# Side-chain replacements in a minibinder against a bacterial thioesterase domain-containing protein

The starting design is a 92-residue minibinder that lays a strand along a strand of its target, a bacterial thioesterase domain-containing protein.

Target sequence: MGTWPDLAGRIEGETHVLPVRVYFEDTDAGGVVYHTNFLKFCERGRSDFVRLLGISHQDLANPKEGEPTIFVVRHIDIDFLRPGRLDDVLEVVTSCAQIGGASLVLAQEVRRDGVALARAKVTVVLVSASGKPQRIGQMVRGALQRFVNRSRET

Starting design: GDDEEEEVMEAVLAAVNEKTIDGFIEALGLLNKAFGNNPKKQRRVLKKLIKRVKDPKVKKRLKKLKKLVKKPGKVKSVKIEMEDGDPEIKIN

A model of the two together, with the target as the first chain:
């Protein structure tokens, strides 16, 4: 059995982009994407974003120093702008809106041909096993800096 | 069948009882995998689970999850945030 193609997202400028094909299971009988599946597409984008940055769940769970940590979602705000359809190839675009002490605000869009179908802001928090917020280390913070979206100027 | 439905109900209940937004997203994924093309069946299964559960807090969580299960195009936005250790959901 040979190797399979890479399914990873790509870095494009200050964003991470993950391609997603809409399959029948993602849609109603009329081929329209259930809005809840945009949440799943966004989660997949975040998972690949973190992987591509070298932020390993295993390293966070088994640190050389300190206690185990994990990122958890604290807040999601998502707008559904246009329908997705069966057989679409969508792009989940992720950037970082804010890096806090223990939290990140990620900006995500699910796009078809550059047009946003859904737009989300997602707050994730680094927490210990007991659920207490933990400071995001300098390595992770450094990896995220290039993805800080400074949109809002002119 | 009924055996498959029961397995999905137990898995959804476990995911919701994590009391996290990640658990809610997992529960939605389980429902979509099992009944993706049938939101009426997803809602019916959630109604059965709500009726079965005795703990009012768990019942309330399941009702919030049921609100998320609507036809595409009927929901313009969703906001989910943690309040007092529980997900709170606003839908427009």
């Amino acid at each position: 059995m040979g190797t399979w193609p890479d399914l990873a997202g790509r870095i494009e400028g200050e964003t991470h982009v993950l391609p997603v094909r809409v399959y029948f299971e993602d849609t109603d009988a009329g081929g329209v994407v259930y809005h809840t599946n945009f949440l799943k597409f966004c989660e997949r984008g975040r998972s690949d974003f973190v992987r591509l940055l070298g932020i390993s769940h295993q390293d966070l769970a088994n640190p050389k120093e300190g206690e185990p940590t994990i990122f958890v979602v604290r807040h999601i705000d998502i707008d559904f702008l246009r329908p997705g359809r069966l057989d679409d190839v969508l792009e989940v675009v992720t950037s970082c809106a804010q890096i806090g002490g223990a939290s990140l605000v990620l900006a995500q869009e699910v796009r078809r041909d550059g047009v946003a179908l859904a737009r989300a802001k997602v707050t994730v928090v680094l927490v210990s096993a007991s659920g207490k917020p933990q400071r995001i280390g300098q390595m992770v913070r450094g990896a995220l800096q290039r993805f800080v979206n400074r949109s809002r100027e002119t | 069948g009924d055996d498959e439905e029961e397995e999905v109900m137990e898995a959804v209940l476990a995911a919701v009882n994590e009391k996290t937004i990640d658990g809610f997203i997992e529960a939605l994924g389980l429902l979509n995998k099992a009944f993706g093309n049938n939101p009426k069946k997803q809602r019916r299964v959630l109604k059965k689970l709500i009726k079965r559960v005795k703990d009012p807090k768990v019942k309330k969580r399941l009702k919030k999850l049921k609100k998320l299960v609507k036809k595409p195009g009927k929901v313009k936005s969703v906001k989910i945030e943690m309040e007092d250790g529980d997900p709170e959901i606003k839908i427009n």

Binder Lys76, Val78, Ile80 and Met82 pair backbone to backbone with target Phe80, Ile78, Ile76 and Arg74. The binder's second helix runs from target Val73 to Thr36 and Asn37, while its loops meet target Tyr34 and His35. All structures and binding effects here are computed by a predictive model, not measured. Each variant is compared with the reference, the best design so far.

## D22E, N37D, V78L

Binder Asp22 hydrogen-bonds to the target Val73 backbone, binder Asn37 grazes the target around Thr27, and binder Val78 rests on target Phe80. Predicted affinity is essentially unchanged, so the reference stays. Glu22 and Leu78 preserve the old contacts, which may explain the tolerance, and Asp37 bonds to the target Ala29 backbone.

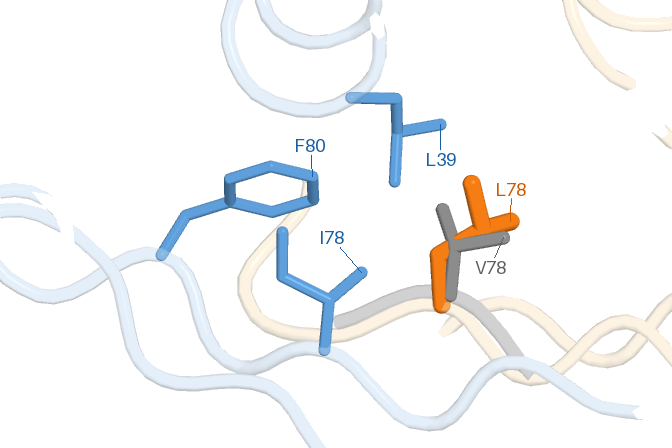
V78L beside target Leu39, Ile78 and Phe80, with the old side chain gray, the new one orange and target residues blue. The close-ups each come from a single predicted structure, whose polar contacts are dashed; the discussion ignores those that don't recur across predictions.

## N37T, K79L, I80T

Binder Asn37 makes only glancing contact, Lys79 lies against target His75 and Asp77, and binder Ile80 pairs with target Ile76. The variant is a far poorer predicted binder. It cannot be placed reliably, so no contacts explain the loss.

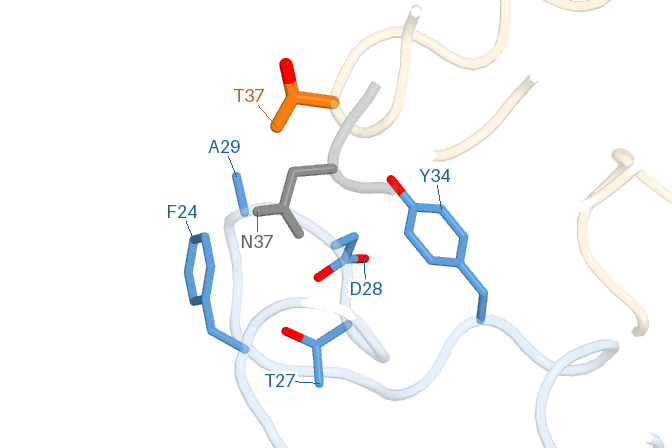
N37T with target Phe24, Thr27, Asp28, Ala29 and Tyr34.

## G36Y, I80T, E81P

The backbones of binder Gly36 and Ile80 bond to target Tyr34 and Ile76, respectively, and binder Glu81 touches target His75. Predicted affinity falls sharply. The binder shifts, Tyr36 only brushes target Thr27, and binder positions 80 and 81 disengage. Proline lacks an amide hydrogen and suits strands poorly, so disrupted pairing is a plausible cause.

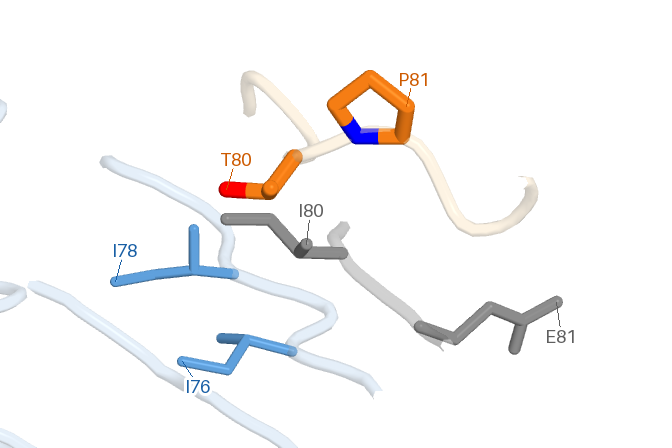
I80T and E81P with target Ile76 and Ile78, the old binder laid onto the new pose.

## I21Y, P39Y, P72E

Binder Ile21 covers target Val73 through Ile76, while binder Pro39 and Pro72 both touch target Tyr34. This variant is predicted to bind more tightly and becomes the reference. Tyr21 sits on target Val73 and Ile76, and Tyr39 keeps the Tyr34 contact while bonding to target Asn37. Glu72 has no lasting partner, but the binder Lys70 backbone now bonds to target Tyr34. The aromatic rings may fill the interface better, though no replacement is tested alone.

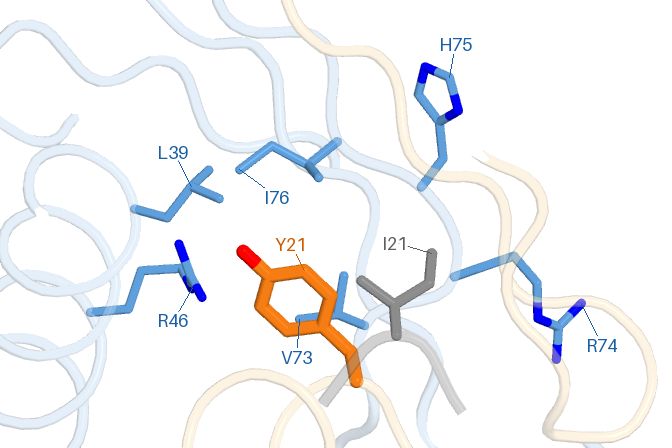
I21Y with target Leu39, Arg46 and Val73 through Ile76.

## L28V, N32R, S77A

Binder Leu28 and Ser77 touch target Thr36 and Asp79, and binder Asn32 bonds to the target Glu25 backbone. By the model, binding becomes much less likely. Val28 still reaches Thr36, Arg32 turns to target Tyr34, and Ala77 makes little contact. Binder Asn37 also loses its bond to target Thr27, suggesting that the long arginine disturbs the neighboring loop.

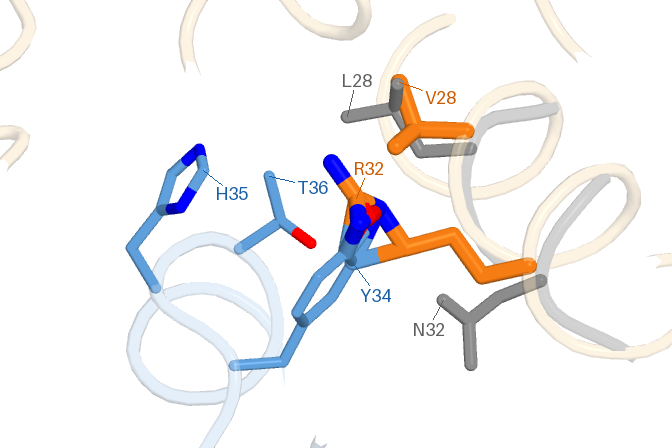
N32R and L28V with target Tyr34, His35 and Thr36, the old binder laid onto the new pose.

## V78E, E83K

Binder Val78 pairs with target Ile78 and leans on Phe80, whereas binder Glu83 has no regular partner. The variant is predicted to bind far more weakly, with no dependable placement. A charge facing the target's hydrophobic Phe80 is the likelier culprit.

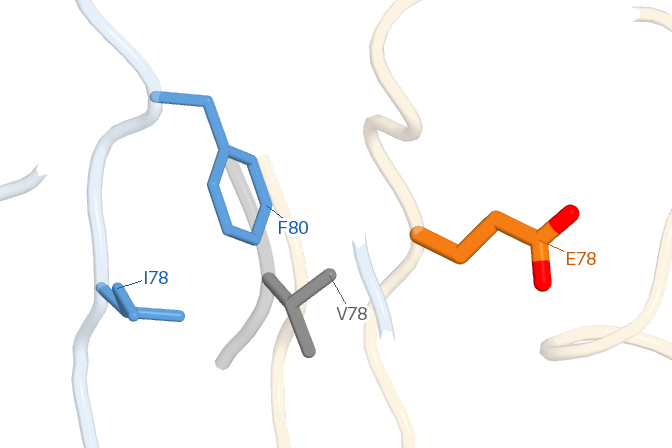
V78E with target Ile78 and Phe80, the variant laid onto the earlier design's pose.

## V69I, K71M, V78N

Binder Val69 and Lys71 skim target Tyr34, and binder Val78 contacts target Phe80. Predicted affinity drops steeply, and the binding arrangement is uncertain. Together with the glutamate variant, this suggests that binder position 78 needs a nonpolar side chain, although neither isolates it.

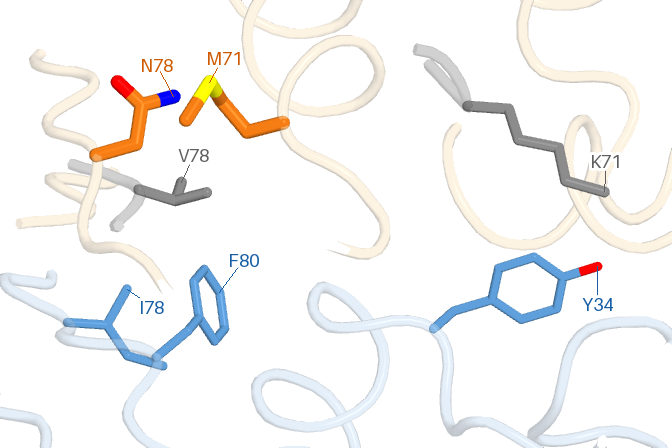
V78N and K71M with target Tyr34, Ile78 and Phe80.

## Y39F, K76G, E81Q

Binder Tyr39 engages target Tyr34 and Asn37, Lys76 pairs with target Phe80, and Glu81 bonds to target His75. The result is a much poorer predicted binder. Gly76 and Gln81 keep those partners, but Phe39 cannot bond to target Asn37, the pose shifts, and binder Asn37 releases target Phe24 and Thr27. Glycine's flexibility may also loosen the strand.

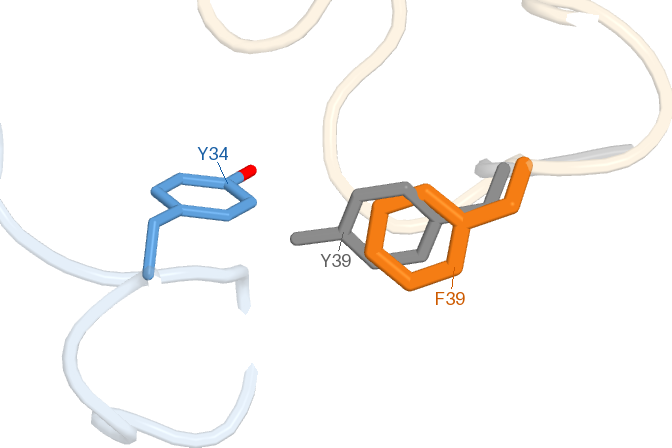
Y39F with target Tyr34, the old binder laid onto the new pose.

## Y21E, S77Y

Binder Tyr21 lies over target Val73 and Ile76, and binder Ser77 meets target Asp79. The model makes this variant far less likely to bind. Glu21 retains only Val73, and Tyr77 hardly reaches the target despite its size. A carboxylate is probably a poor substitute for a ring on this hydrophobic patch.

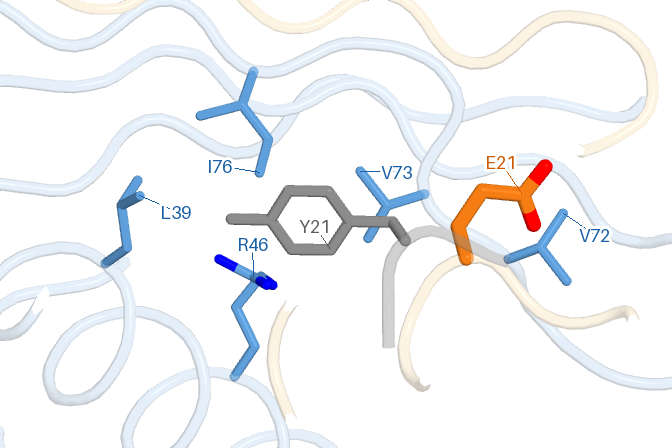
Y21E with target Leu39, Arg46, Val72, Val73 and Ile76.

## E4I, K79S

Binder Glu4, in the first helix, makes no persistent contact, and binder Lys79 lies against target Asp77. Predicted affinity rises, and both replacements enter the reference. Ile4 stays off the interface, while Ser79 hydrogen-bonds to Asp77. Elsewhere, binder Asn32 now bonds to target Thr36 and Asn37, binder Asn37 takes over the target Glu25 backbone, and binder Tyr39 loses its hydrogen bond. The short serine may let the binder settle better, though Ile4 could contribute indirectly.

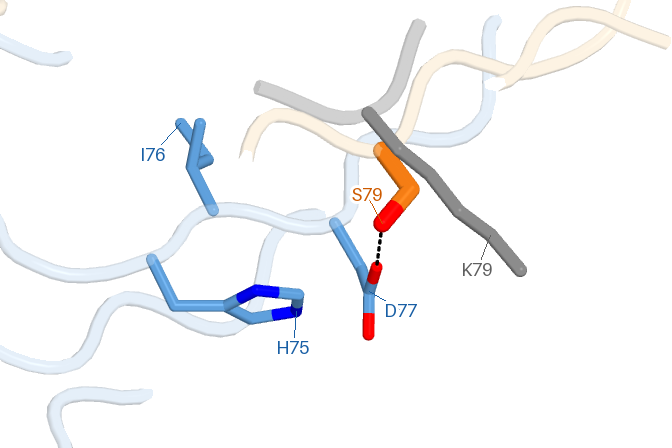
K79S with target His75, Ile76 and Asp77.

## D22E, N32Q, V75P

Binder Asp22 now lacks a steady partner, Asn32 bonds to target Thr36 and Asn37, and Val75 touches target His35 and Phe80. Much weaker binding is predicted. Pro75 keeps its contacts, but Glu22 approaches target Glu43, Gln32 loses its bonds, and binder Asn37 loosens. Charge repulsion and an overlong amide may both contribute.

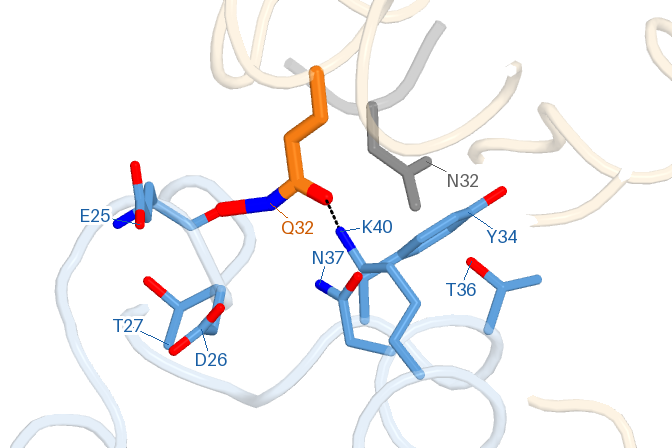
N32Q with target Glu25, Asp26, Thr27, Tyr34, Thr36, Asn37 and Lys40.

## N37D, V78L

Binder Asn37 bonds to target Asn37 and the Glu25 and Thr27 backbones, while binder Val78 sits on target Phe80. Predicted affinity falls. Asp37 gives up those bonds and lies near the like-charged target Asp28, and Leu78 moves onto target Ile78. Both replacements were tolerated alongside D22E in the starting design, perhaps because binder Asn37 then had no bonds to lose.

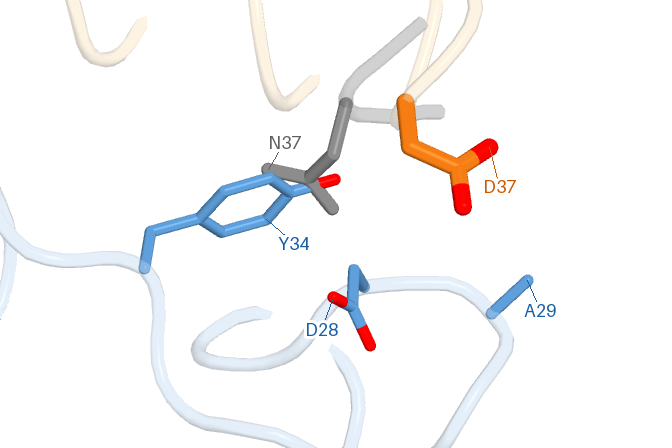
N37D with target Asp28, Ala29 and Tyr34, the old binder laid onto the new pose.

## Y21I, N32Q

Binder Tyr21 covers target Val73 and Ile76, and binder Asn32 holds target Tyr34, Thr36 and Asn37. This pair gives a far poorer predicted binder. Ile21 recovers its original contacts, but Gln32 switches to the target Glu25 backbone, which binder Asn37 releases along with target Tyr34 and Asn37. The longer amide probably upsets this polar network, though losing the ring may matter too.

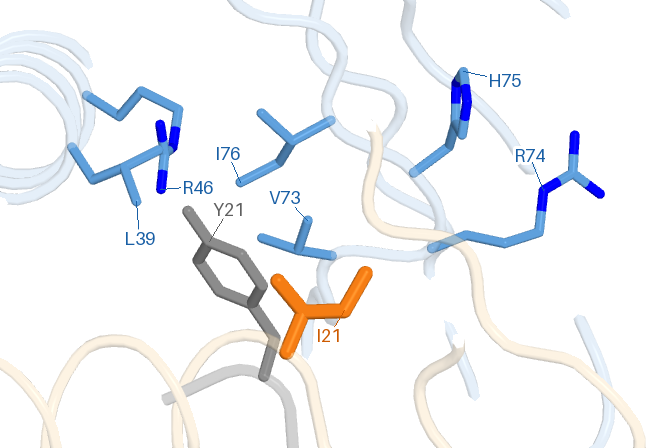
Y21I with target Leu39, Arg46 and Val73 through Ile76.

## Y21I, N37D, V78L

Binder Tyr21 and Val78 rest on the target strand's hydrophobic residues, and binder Asn37 bonds to target Glu25, Thr27 and Asn37. Modelled affinity falls a long way. Ile21 touches target Val73, Arg74 and Ile76, Asp37 again neighbors target Asp28, and Leu78 leaves target Phe80. The loss exceeds that from N37D and V78L alone, suggesting that tyrosine suits position 21 better than isoleucine.

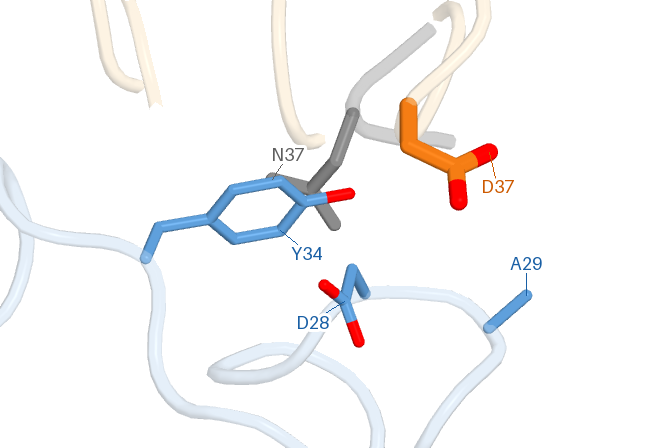
N37D beside target Asp28, Ala29 and Tyr34, with the old binder superimposed on the new pose.

## N37S, E81N, M82W

Binder Asn37 bonds around target Thr27, Glu81 holds target His75, and Met82 pairs with target Arg74. The variant is much less likely to bind, by the model. Trp82 preserves the pairing, but Ser37 merely touches target Asp28, Asn81 nearly lets go, and binder Asn32 loses its bonds. The shorter polar side chains probably cannot reach their partners.

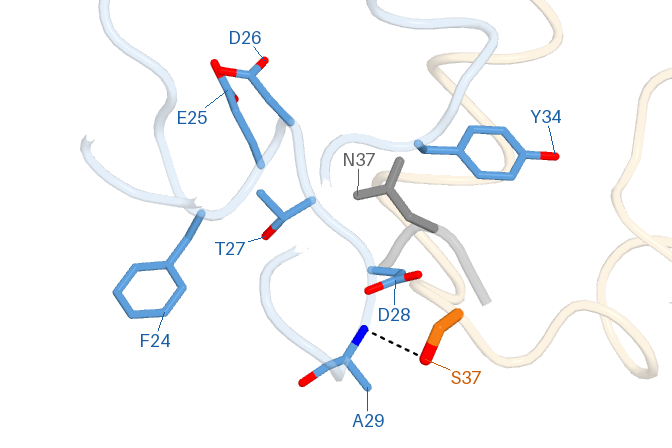
N37S with target Phe24 through Ala29 and Tyr34.

## D22E, N32Q, V78L

Binder Asp22 has no stable contact, Asn32 bonds to target Thr36 and Asn37, and Val78 meets target Phe80. This combination is predicted to bind more weakly. Glu22 nears target Glu43, Gln32 keeps the Thr36 bond but not the other, and Leu78 shifts to target Ile78. Binder Asn37 loses its bonds to the target backbone, so glutamine again appears to unsettle the loop.

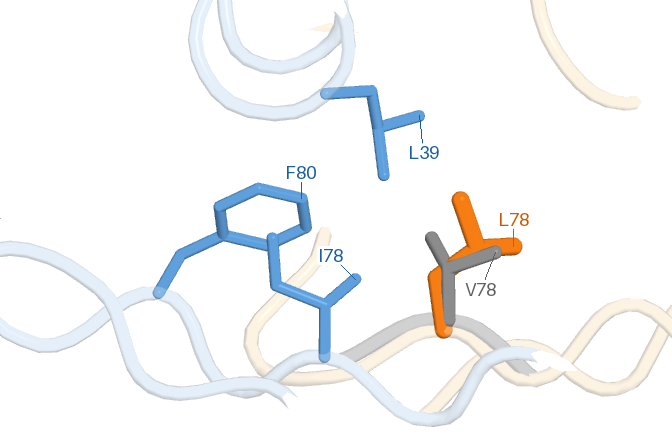
V78L with target Leu39, Ile78 and Phe80.

## The resulting design and what the target wants

The best design carries I21Y, P39Y, P72E, E4I and K79S. It is a far better predicted binder than the start, with a confidently modelled interface.

Final sequence: GDDIEEEVMEAVLAAVNEKTYDGFIEALGLLNKAFGNNYKKQRRVLKKLIKRVKDPKVKKRLKKLKKLVKKEGKVKSVSIEMEDGDPEIKIN

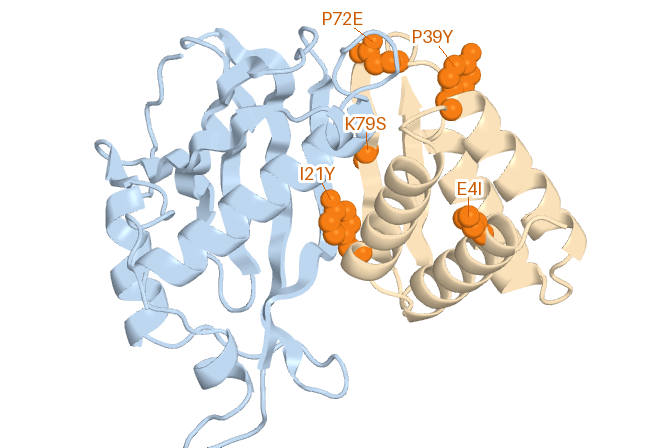
The whole final complex, target pale blue and binder pale orange, with side chains that differ from the start as orange spheres.

The predictions favor an intact binder strand from position 76 to 82, paired with target Phe80 through Arg74. Along it, they favor a compact hydrophobic Val78 against target Phe80, with Ser79 and Glu81 hydrogen-bonding to target Asp77 and His75. Off the strand, they favor aromatic Tyr21 over target Val73 and Ile76, and Tyr39 against target Tyr34. Binder positions 32 and 37 fare best as asparagines, whose short neutral amides reach target Thr36, Asn37 and the Glu25 and Thr27 backbones.

Because replacements come in groups, the cautions are inferences. The predictions disfavor proline or glycine in the binder strand, polar residues at binder positions 78 and 80, longer side chains at 32, and acidic groups near target Asp28, Glu43 or the hydrophobic patch at Val73 and Ile76.